# Residue replacements in a minibinder against an M67 family peptidase

The target is an M67 family peptidase from the Terrabacteria group.

Target sequence: MLAGGSDSLVIERIHLNDMVAHADAEYPNECCGLLSGSGLVAKRIHRMTNTEASPVLYVMDPREQIRVFDDIDQQGEDLIAIYHSHTHTEAYPSPTDVRLAYYPDSIYLIVSLSDRAAPVARAFRIVDSVISEVPVEVR

Starting binder sequence: MKKPSSRERRRRYYIPALIQLMDMLMEAIPDGDIEKLSEIMEDIIEVLKSLGKLKNEEVEEFIKMLRSNDKESIIEVASELVGIIEDIIKKEE

Backbone model:
Amino acid sequence: MLAGGSDSLVIERIHLNDMVAHADAEYPNECCGLLSGSGLVAKRIHRMTNTEASPVLYVMDPREQIRVFDDIDQQGEDLIAIYHSHTHTEAYPSPTDVRLAYYPDSIYLIVSLSDRAAPVARAFRIVDSVISEVPVEVR
Amino acid sequence: MKKPSSRERRRRYYIPALIQLMDMLMEAIPDGDIEKLSEIMEDIIEVLKSLGKLKNEEVEEFIKMLRSNDKESIIEVASELVGIIEDIIKKEE
């Protein structure tokens, strides 16, 4: 396996569809959740509750976070990505997203419903307020 | 590639959660909403318990104080929790 693309976030079509469905179900509020797996390959999706019920802000329920972190650890997986939706803006981190990026080791995946007929998913690392894009590979 | 231990993963996941909860607590203090402060602090207590930083007896006592409807008790718990979190963050840098 000498192929390039070793730094891409790898997700399954079914997980992408689930994130889009989650975002659509919560519209016009932002949704949020977690992807867990190994390395950069996502294996499971965890829908989370946005405690703010807001179209411009998300805060994951802290008790759900702890339960899901425990589950991820028990399964021998890692937290790979934190996802949330943008209901009216592009799939790119807002200044608020950068300020609230408490997990520098995680990928931040943003699903935009600014065009609900054509959702867009993009992934980023946010380290010390520096945004860098991560390619997304859907299998 | 070195795979982090289960304990290292718990610290990496839970320390950011504690930092976020502490920021939420500090932002809510000026509002004076005792119920919201208590909710945030109960979440903090749960995270600290998961990190092994509070014994079950300490958790029960803090929860009892938060639910006493006594402002001084709630303020005392807040002061204790902030101190614990700051010490943890300082040591885990």

Nothing here has been measured experimentally; all structures and effects on binding are computed predictions.

## 1. K3S + R12Y

The mutant K3S + R12Y comes out behind the starting sequence in the prediction. In the binder, Lys3 lies in the N-terminal loop without a regular partner, while Arg12 on helix 1 grazes the target's Asp105. Both replacements remove positive charge, which may be costly near an acidic residue. The mutant cannot be placed reliably on the target, however, so its contacts are unknown. The starting design remains the parent sequence.

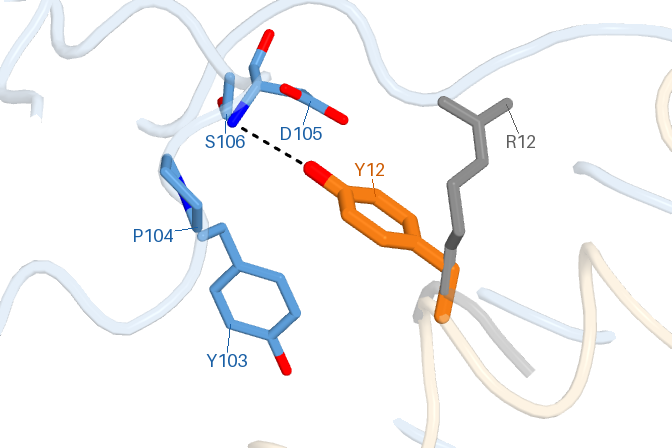
R12Y beside target residues Tyr103, Pro104, Asp105 and Ser106, with the old side chain in gray, the new one in orange and the target's residues in blue. Dashes in these pictures mark polar contacts in a single prediction; the text follows the consensus of the predictions, so the two can differ.

## 2. S6A + P16S + Q20I + D31K

S6A + P16S + Q20I + D31K is predicted to destabilize the complex severely. All four sites lie on binder helix 1. Ser6 and Asp31 make no lasting contact, but Pro16 rests against the target's loop residues Tyr102 and Tyr103, and Gln20 also meets Tyr102. Disturbing the fit against these rings is a plausible cause, though with no dependable model of the mutant, no single replacement can be blamed. None is kept.

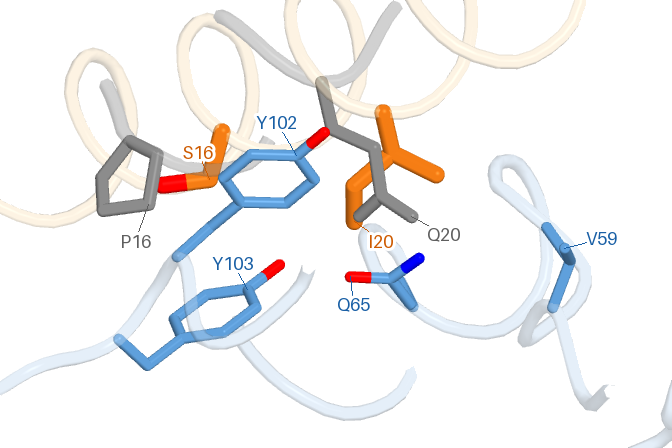
Q20I and P16S with target residues Val59, Gln65, Tyr102 and Tyr103.

## 3. L21M

L21M is computed to be about neutral. Leu21 on binder helix 1 lies against the target's Pro62, and methionine does the same. Either nonpolar side chain appears able to cover the proline ring, and the parent sequence keeps leucine.

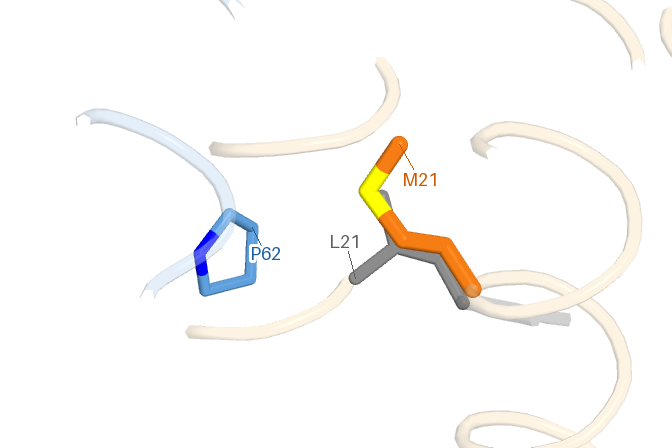
L21M next to the target's Pro62.

## 4. D43W + K55T

D43W + K55T comes out ahead in the prediction. Asp43 on binder helix 2 contacts the target's Pro62 and forms a salt bridge with its Arg63. Tryptophan keeps the proline contact, gives up the bridge and reaches the target's Thr51. Nearby, binder Val47 gains contact with Pro62, while binder Glu42 loses its own bridge to Arg63.

Burying nonpolar surface around the proline may be worth more than these charge pairs. Binder loop position 55 stays off the interface with either residue, but its share is not tested separately. Both replacements enter the parent sequence.

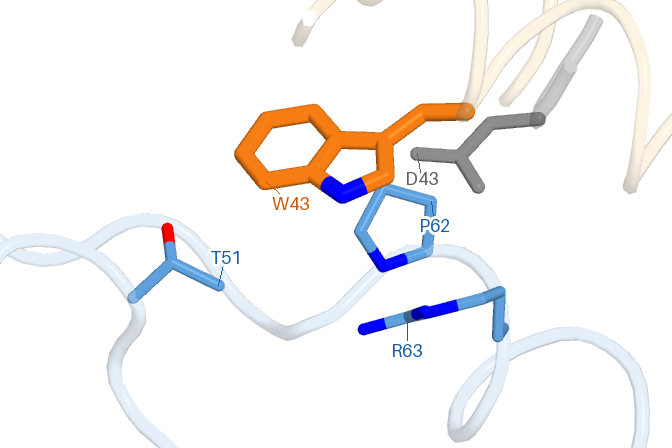
D43W with target residues Thr51, Pro62 and Arg63.

## 5. R12Y

On its own, R12Y is computed to be unfavorable. In the current parent sequence, Arg12 forms a salt bridge with the target's Asp78. Tyrosine instead leans on the target's Asp105 and hydrogen-bonds to the backbone of its Ser106. Binder Arg9 takes over the bridge to Asp78, and binder Val47 loses touch with the target's Pro62. The new contacts apparently do not make up for removing a positive charge from this acidic patch, so Arg12 stays.

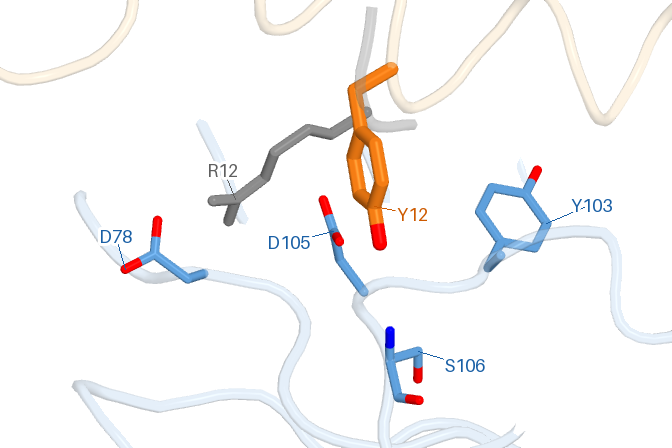
R12Y among target residues Asp78, Tyr103, Asp105 and Ser106.

## 6. Q20V

Q20V is predicted to destabilize the complex strongly. Valine still touches the target's Tyr102, as glutamine does, but other helix 1 contacts weaken. Binder Arg12 loses its bridge to target Asp78, the backbone of binder Ala17 loses a hydrogen bond to target Tyr103, and binder Asp23 no longer sits snugly against Tyr102. Short, beta-branched valine suits a helix less well than glutamine and may change how this one lies on the target. Gln20 is retained.

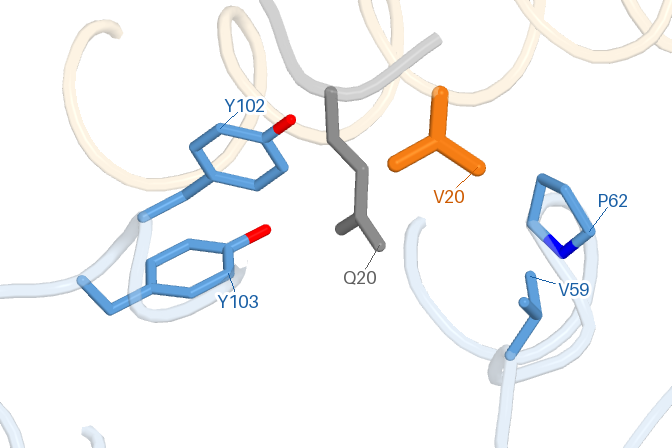
Q20V with target residues Val59, Pro62, Tyr102 and Tyr103.

## 7. R12F + D23G

The prediction puts R12F + D23G far behind the parent sequence. Phenylalanine cannot reproduce the salt bridge from binder Arg12 to target Asp78. Glycine removes the binder's Asp23 side chain, at a position that touches and hydrogen-bonds to target Tyr102, and it also tends to loosen helices. Either change could matter, but the mutant's placement is too uncertain to tell. Both are dropped.

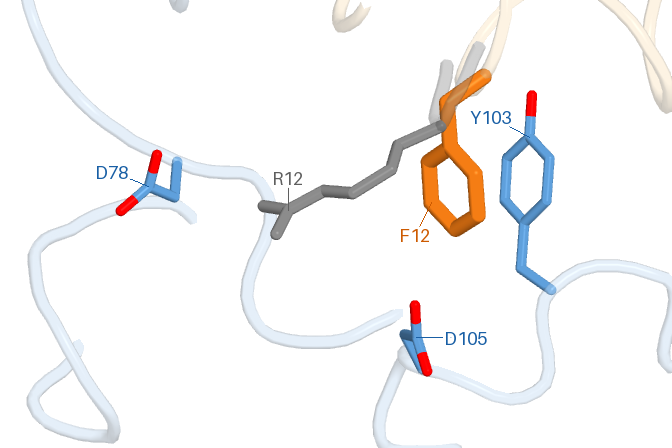
R12F near target residues Asp78, Tyr103 and Asp105.

## 8. K3V + Y13K + Y14W + E61A

Together, K3V + Y13K + Y14W + E61A are predicted to stabilize the complex. Binder Tyr13 lies against the target's Phe69 and Leu79 and hydrogen-bonds to the Leu79 backbone. Lysine gives up that bond but keeps both neighbors, adds target Ile72 and forms a salt bridge with target Asp73. Its hydrocarbon stem and charged tip seem well matched to a nonpolar patch with an acidic edge.

At binder position 14, tryptophan keeps tyrosine's contacts with target Ile66 and Phe69, rests against Asp70, and hydrogen-bonds to Asp73 instead of Asp70. Binder Val3 only brushes target Gly76, and position 61 on helix 3 remains outside the interface.

Elsewhere, binder Arg12 gains contact with target Asp105, while binder Met24, Lys36 and Trp43 part from target Val59, Glu52 and Thr51, respectively. The four replacements cannot be credited individually, and all are carried forward.

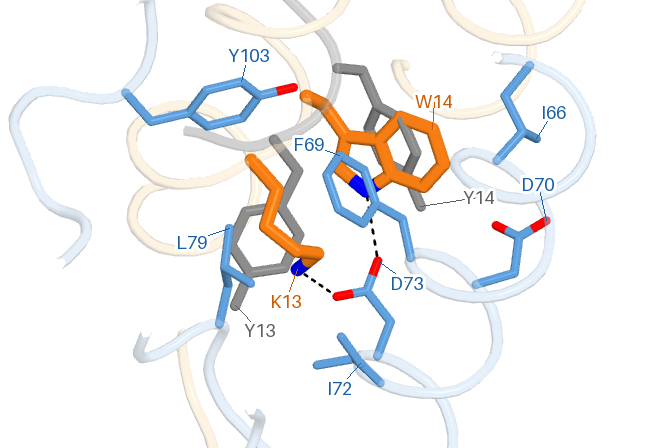
Y13K and Y14W with target residues including Ile66, Phe69, Asp70, Ile72, Asp73 and Leu79.

## 9. K2F

K2F leaves the prediction essentially unchanged. Neither lysine nor phenylalanine at this binder loop position settles on the target, so the aromatic ring has nothing to cover. The parent sequence keeps Lys2.

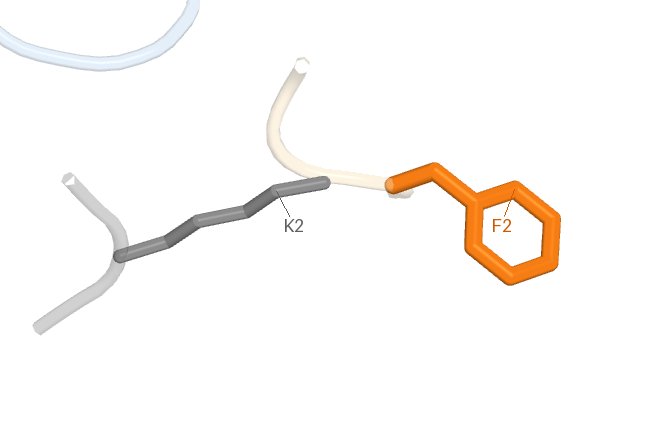
K2F, with the old binder overlaid on the new pose and no target residue near enough to draw.

## 10. P4Y

P4Y comes out about level with the parent sequence in the prediction. Pro4, in the binder's N-terminal loop, touches the target's Glu77 and Asp78, whereas tyrosine touches only Asp78. The larger side chain brings no evident benefit against this polar loop, and proline stays.

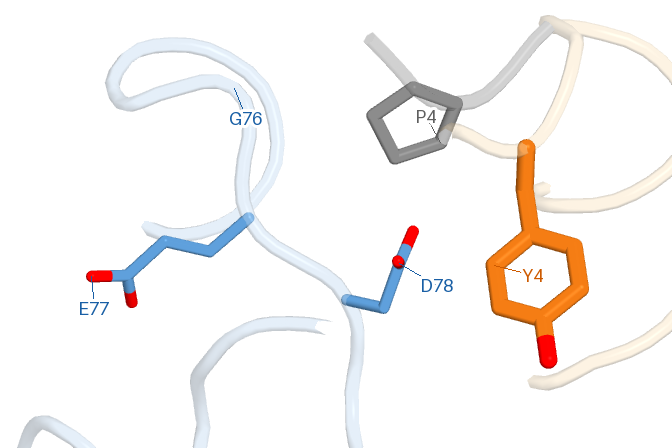
P4Y beside target residues Gly76, Glu77 and Asp78.

## 11. M1V + R9Q + K13R + S50N

M1V + R9Q + K13R + S50N is computed to be highly unfavorable. Binder Arg9 contacts target Asp73, but glutamine finds no steady partner. Arginine at binder position 13 preserves the Asp73 bridge and the contacts with target Phe69 and Leu79, yet loses Ile72. Binder position 1 remains free, and position 50 on helix 2 only skims the target with either residue.

The binder also shifts. Its Met24 reaches target Val59 and its Glu46 pairs with target Arg63, but its Arg12 leaves Asp105 and its Trp14 loses both Asp70 and Asp73. A poorer fit around the target's Asp73 may explain the result, and the mutant is set aside.

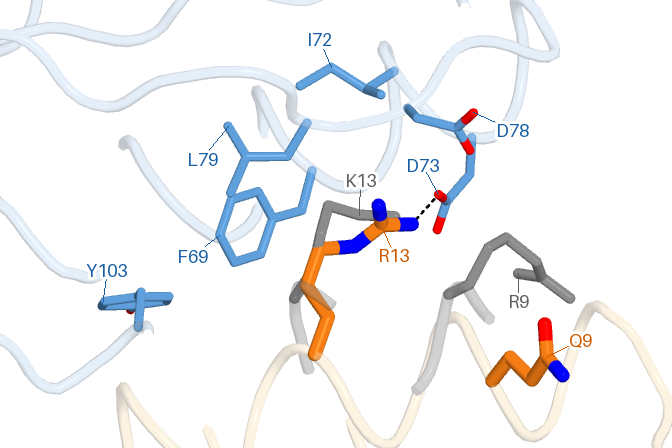
K13R and R9Q with target residues including Phe69, Ile72, Asp73, Asp78 and Leu79.

## 12. R12H + K13R + W43K + E46Q

R12H + K13R + W43K + E46Q is predicted to destabilize the complex greatly. No trustworthy bound structure emerges, so only the parent sequence offers clues. Histidine, shorter and mostly neutral, is unlikely to keep binder Arg12's bridge to target Asp78. Lysine at binder position 43 removes an aromatic face from target Pro62. K13R alters a side chain that lies against target Phe69, Ile72 and Leu79, while binder Glu46 has only a glancing contact with target Ile66 to lose. None is adopted.

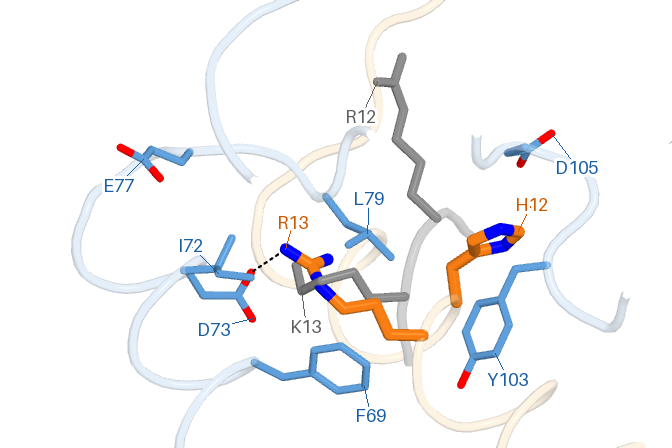
K13R and R12H with target residues including Phe69, Ile72, Asp73, Leu79 and Asp105.

## 13. R11K

The computed effect of R11K is negligible. Arg11 on binder helix 1 just reaches target Asp105, and lysine keeps the charge without holding that contact. A hydrogen bond appears between binder Ser50 and target Asp70, with no clear net benefit. Arg11 remains.

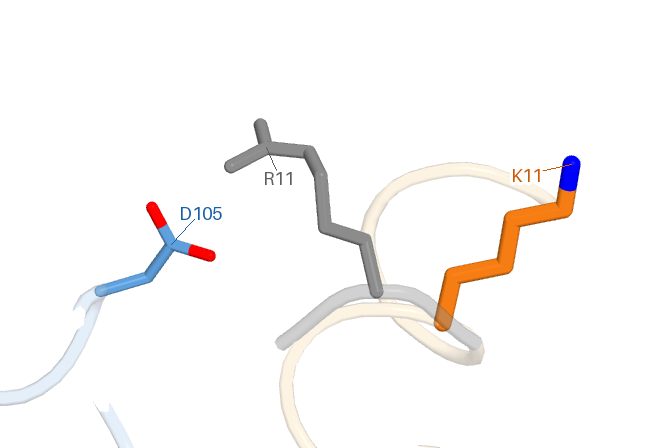
R11K near the target's Asp105.

## 14. A17F

A17F is predicted to stabilize the complex. Ala17 on binder helix 1 interacts through a backbone hydrogen bond to target Tyr103. Phenylalanine trades that bond for contacts with Pro62, Gln65, Ile66 and Phe69 along one face of a target helix. The ring probably fills a largely nonpolar space that alanine's methyl group leaves open. As the only replacement in this mutant, Phe17 accounts for the gain and joins the parent sequence.

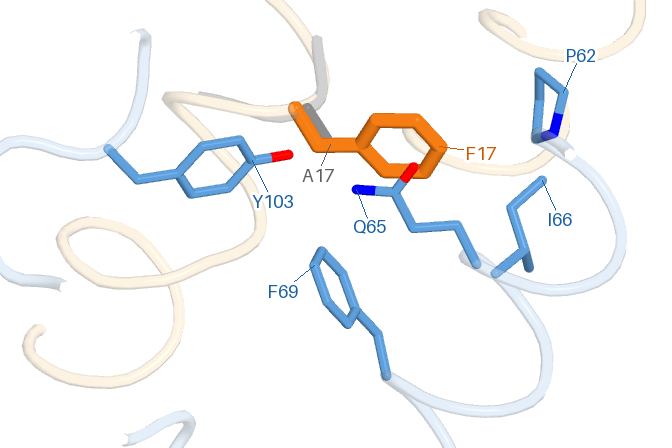
A17F with target residues Pro62, Gln65, Ile66, Phe69 and Tyr103.

## 15. S50L

S50L is computed to be favorable. In the parent sequence, Ser50 now hydrogen-bonds to target Asp70, whereas leucine makes only faint contact with target Ile66 and Asp70. Elsewhere, binder Gln20 gains a hydrogen bond to target Tyr103. The local contacts do not explain the gain, although leucine's greater preference for helices may contribute. Leu50 is carried forward.

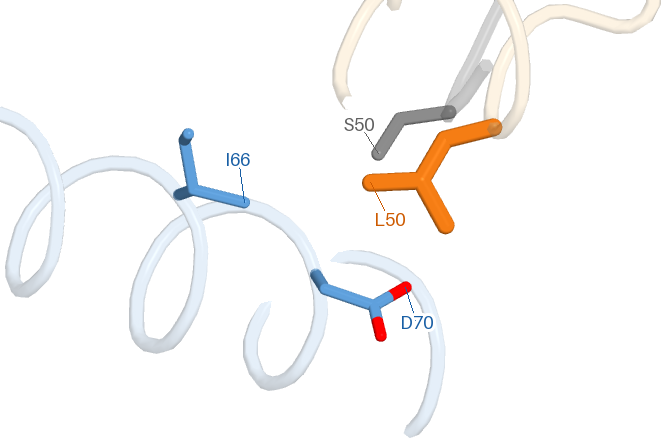
S50L beside target residues Ile66 and Asp70.

## 16. R12H + F17W + V47I + L50F

R12H + F17W + V47I + L50F comes out far behind in the prediction. Binder Trp17 meets the same target residues as phenylalanine, Ile47 keeps valine's contact with target Ile66, and Phe50 presses more fully against target Ile66 and Asp70. Binder His12 touches and hydrogen-bonds to target Asp105 but loses Asp78, including the salt bridge. Binder Pro4 also leaves target Glu77 and Asp78, and binder Arg9 leaves target Asp73.

The lost hold on this acidic region may be responsible, as may crowding from three larger side chains around target Ile66. The parent sequence is unchanged.

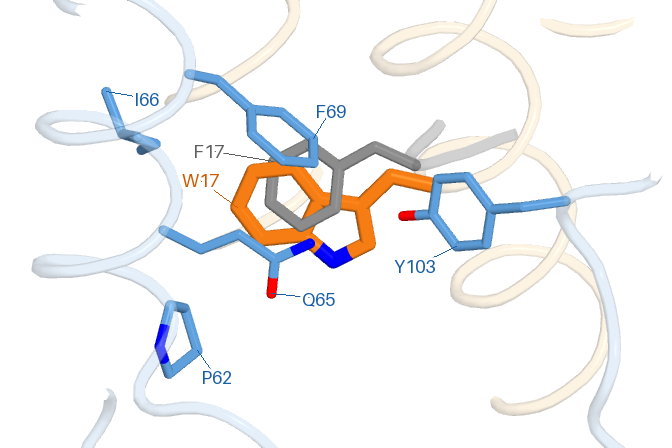
F17W with target residues Pro62, Gln65, Ile66, Phe69 and Tyr103.

## The final design

The best design is mutant 15, which carries K3V + Y13K + Y14W + A17F + D43W + S50L + K55T + E61A. It comes out far ahead of the start in the prediction, and its interface is modelled with confidence.

Final binder sequence: MKVPSSRERRRRKWIPFLIQLMDMLMEAIPDGDIEKLSEIMEWIIEVLKLLGKLTNEEVEAFIKMLRSNDKESIIEVASELVGIIEDIIKKEE

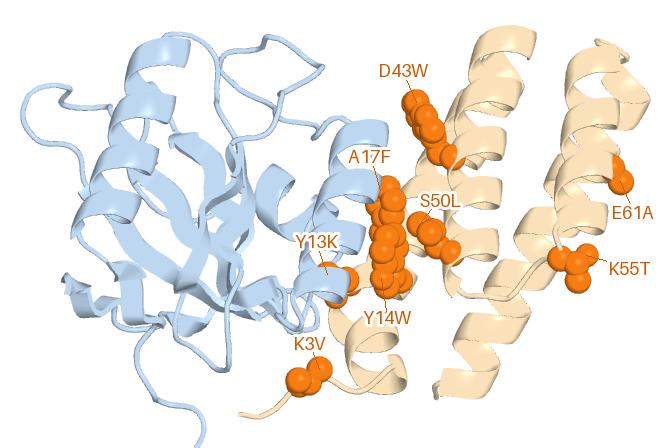
The whole final complex, with the target in pale blue, the binder in pale orange and the side chains that differ from the start as orange spheres.

## What this target wants from a binder

The predictions favor nonpolar cover for the target's helical face at Pro62, Ile66 and Phe69. The binder supplies it through aromatic Trp14, Phe17 and Trp43, supported by Leu21 and Val47. Of these aromatics, only Phe17 is shown to help on its own. Methionine serves about as well as leucine at binder position 21, and leucine is preferred to serine at the peripheral position 50.

Along the target's acidic edge, the predictions favor long, positively charged side chains. Binder Arg12 pairs with target Asp78, and binder Lys13 pairs with target Asp73 while lying across Phe69, Ile72 and Leu79. Binder Arg9 also touches Asp73, and binder Arg11 bridges to target Asp105 in the final model, though lysine is tolerated there in an earlier background.

The target's Tyr102 is met by binder Pro16, Ile19, Gln20 and Asp23, with Pro16 and Gln20 also reaching Tyr103. Here the favored design combines close packing with polar residues that can form hydrogen bonds.

The clearest replacements to avoid are tyrosine at binder position 12 and valine at position 20, each unfavorable alone. Every mutant lacking Arg12 falls behind, as do both containing K13R, although that replacement is never isolated. Aromatic rings at binder loop positions 2 and 4 bring no predicted gain.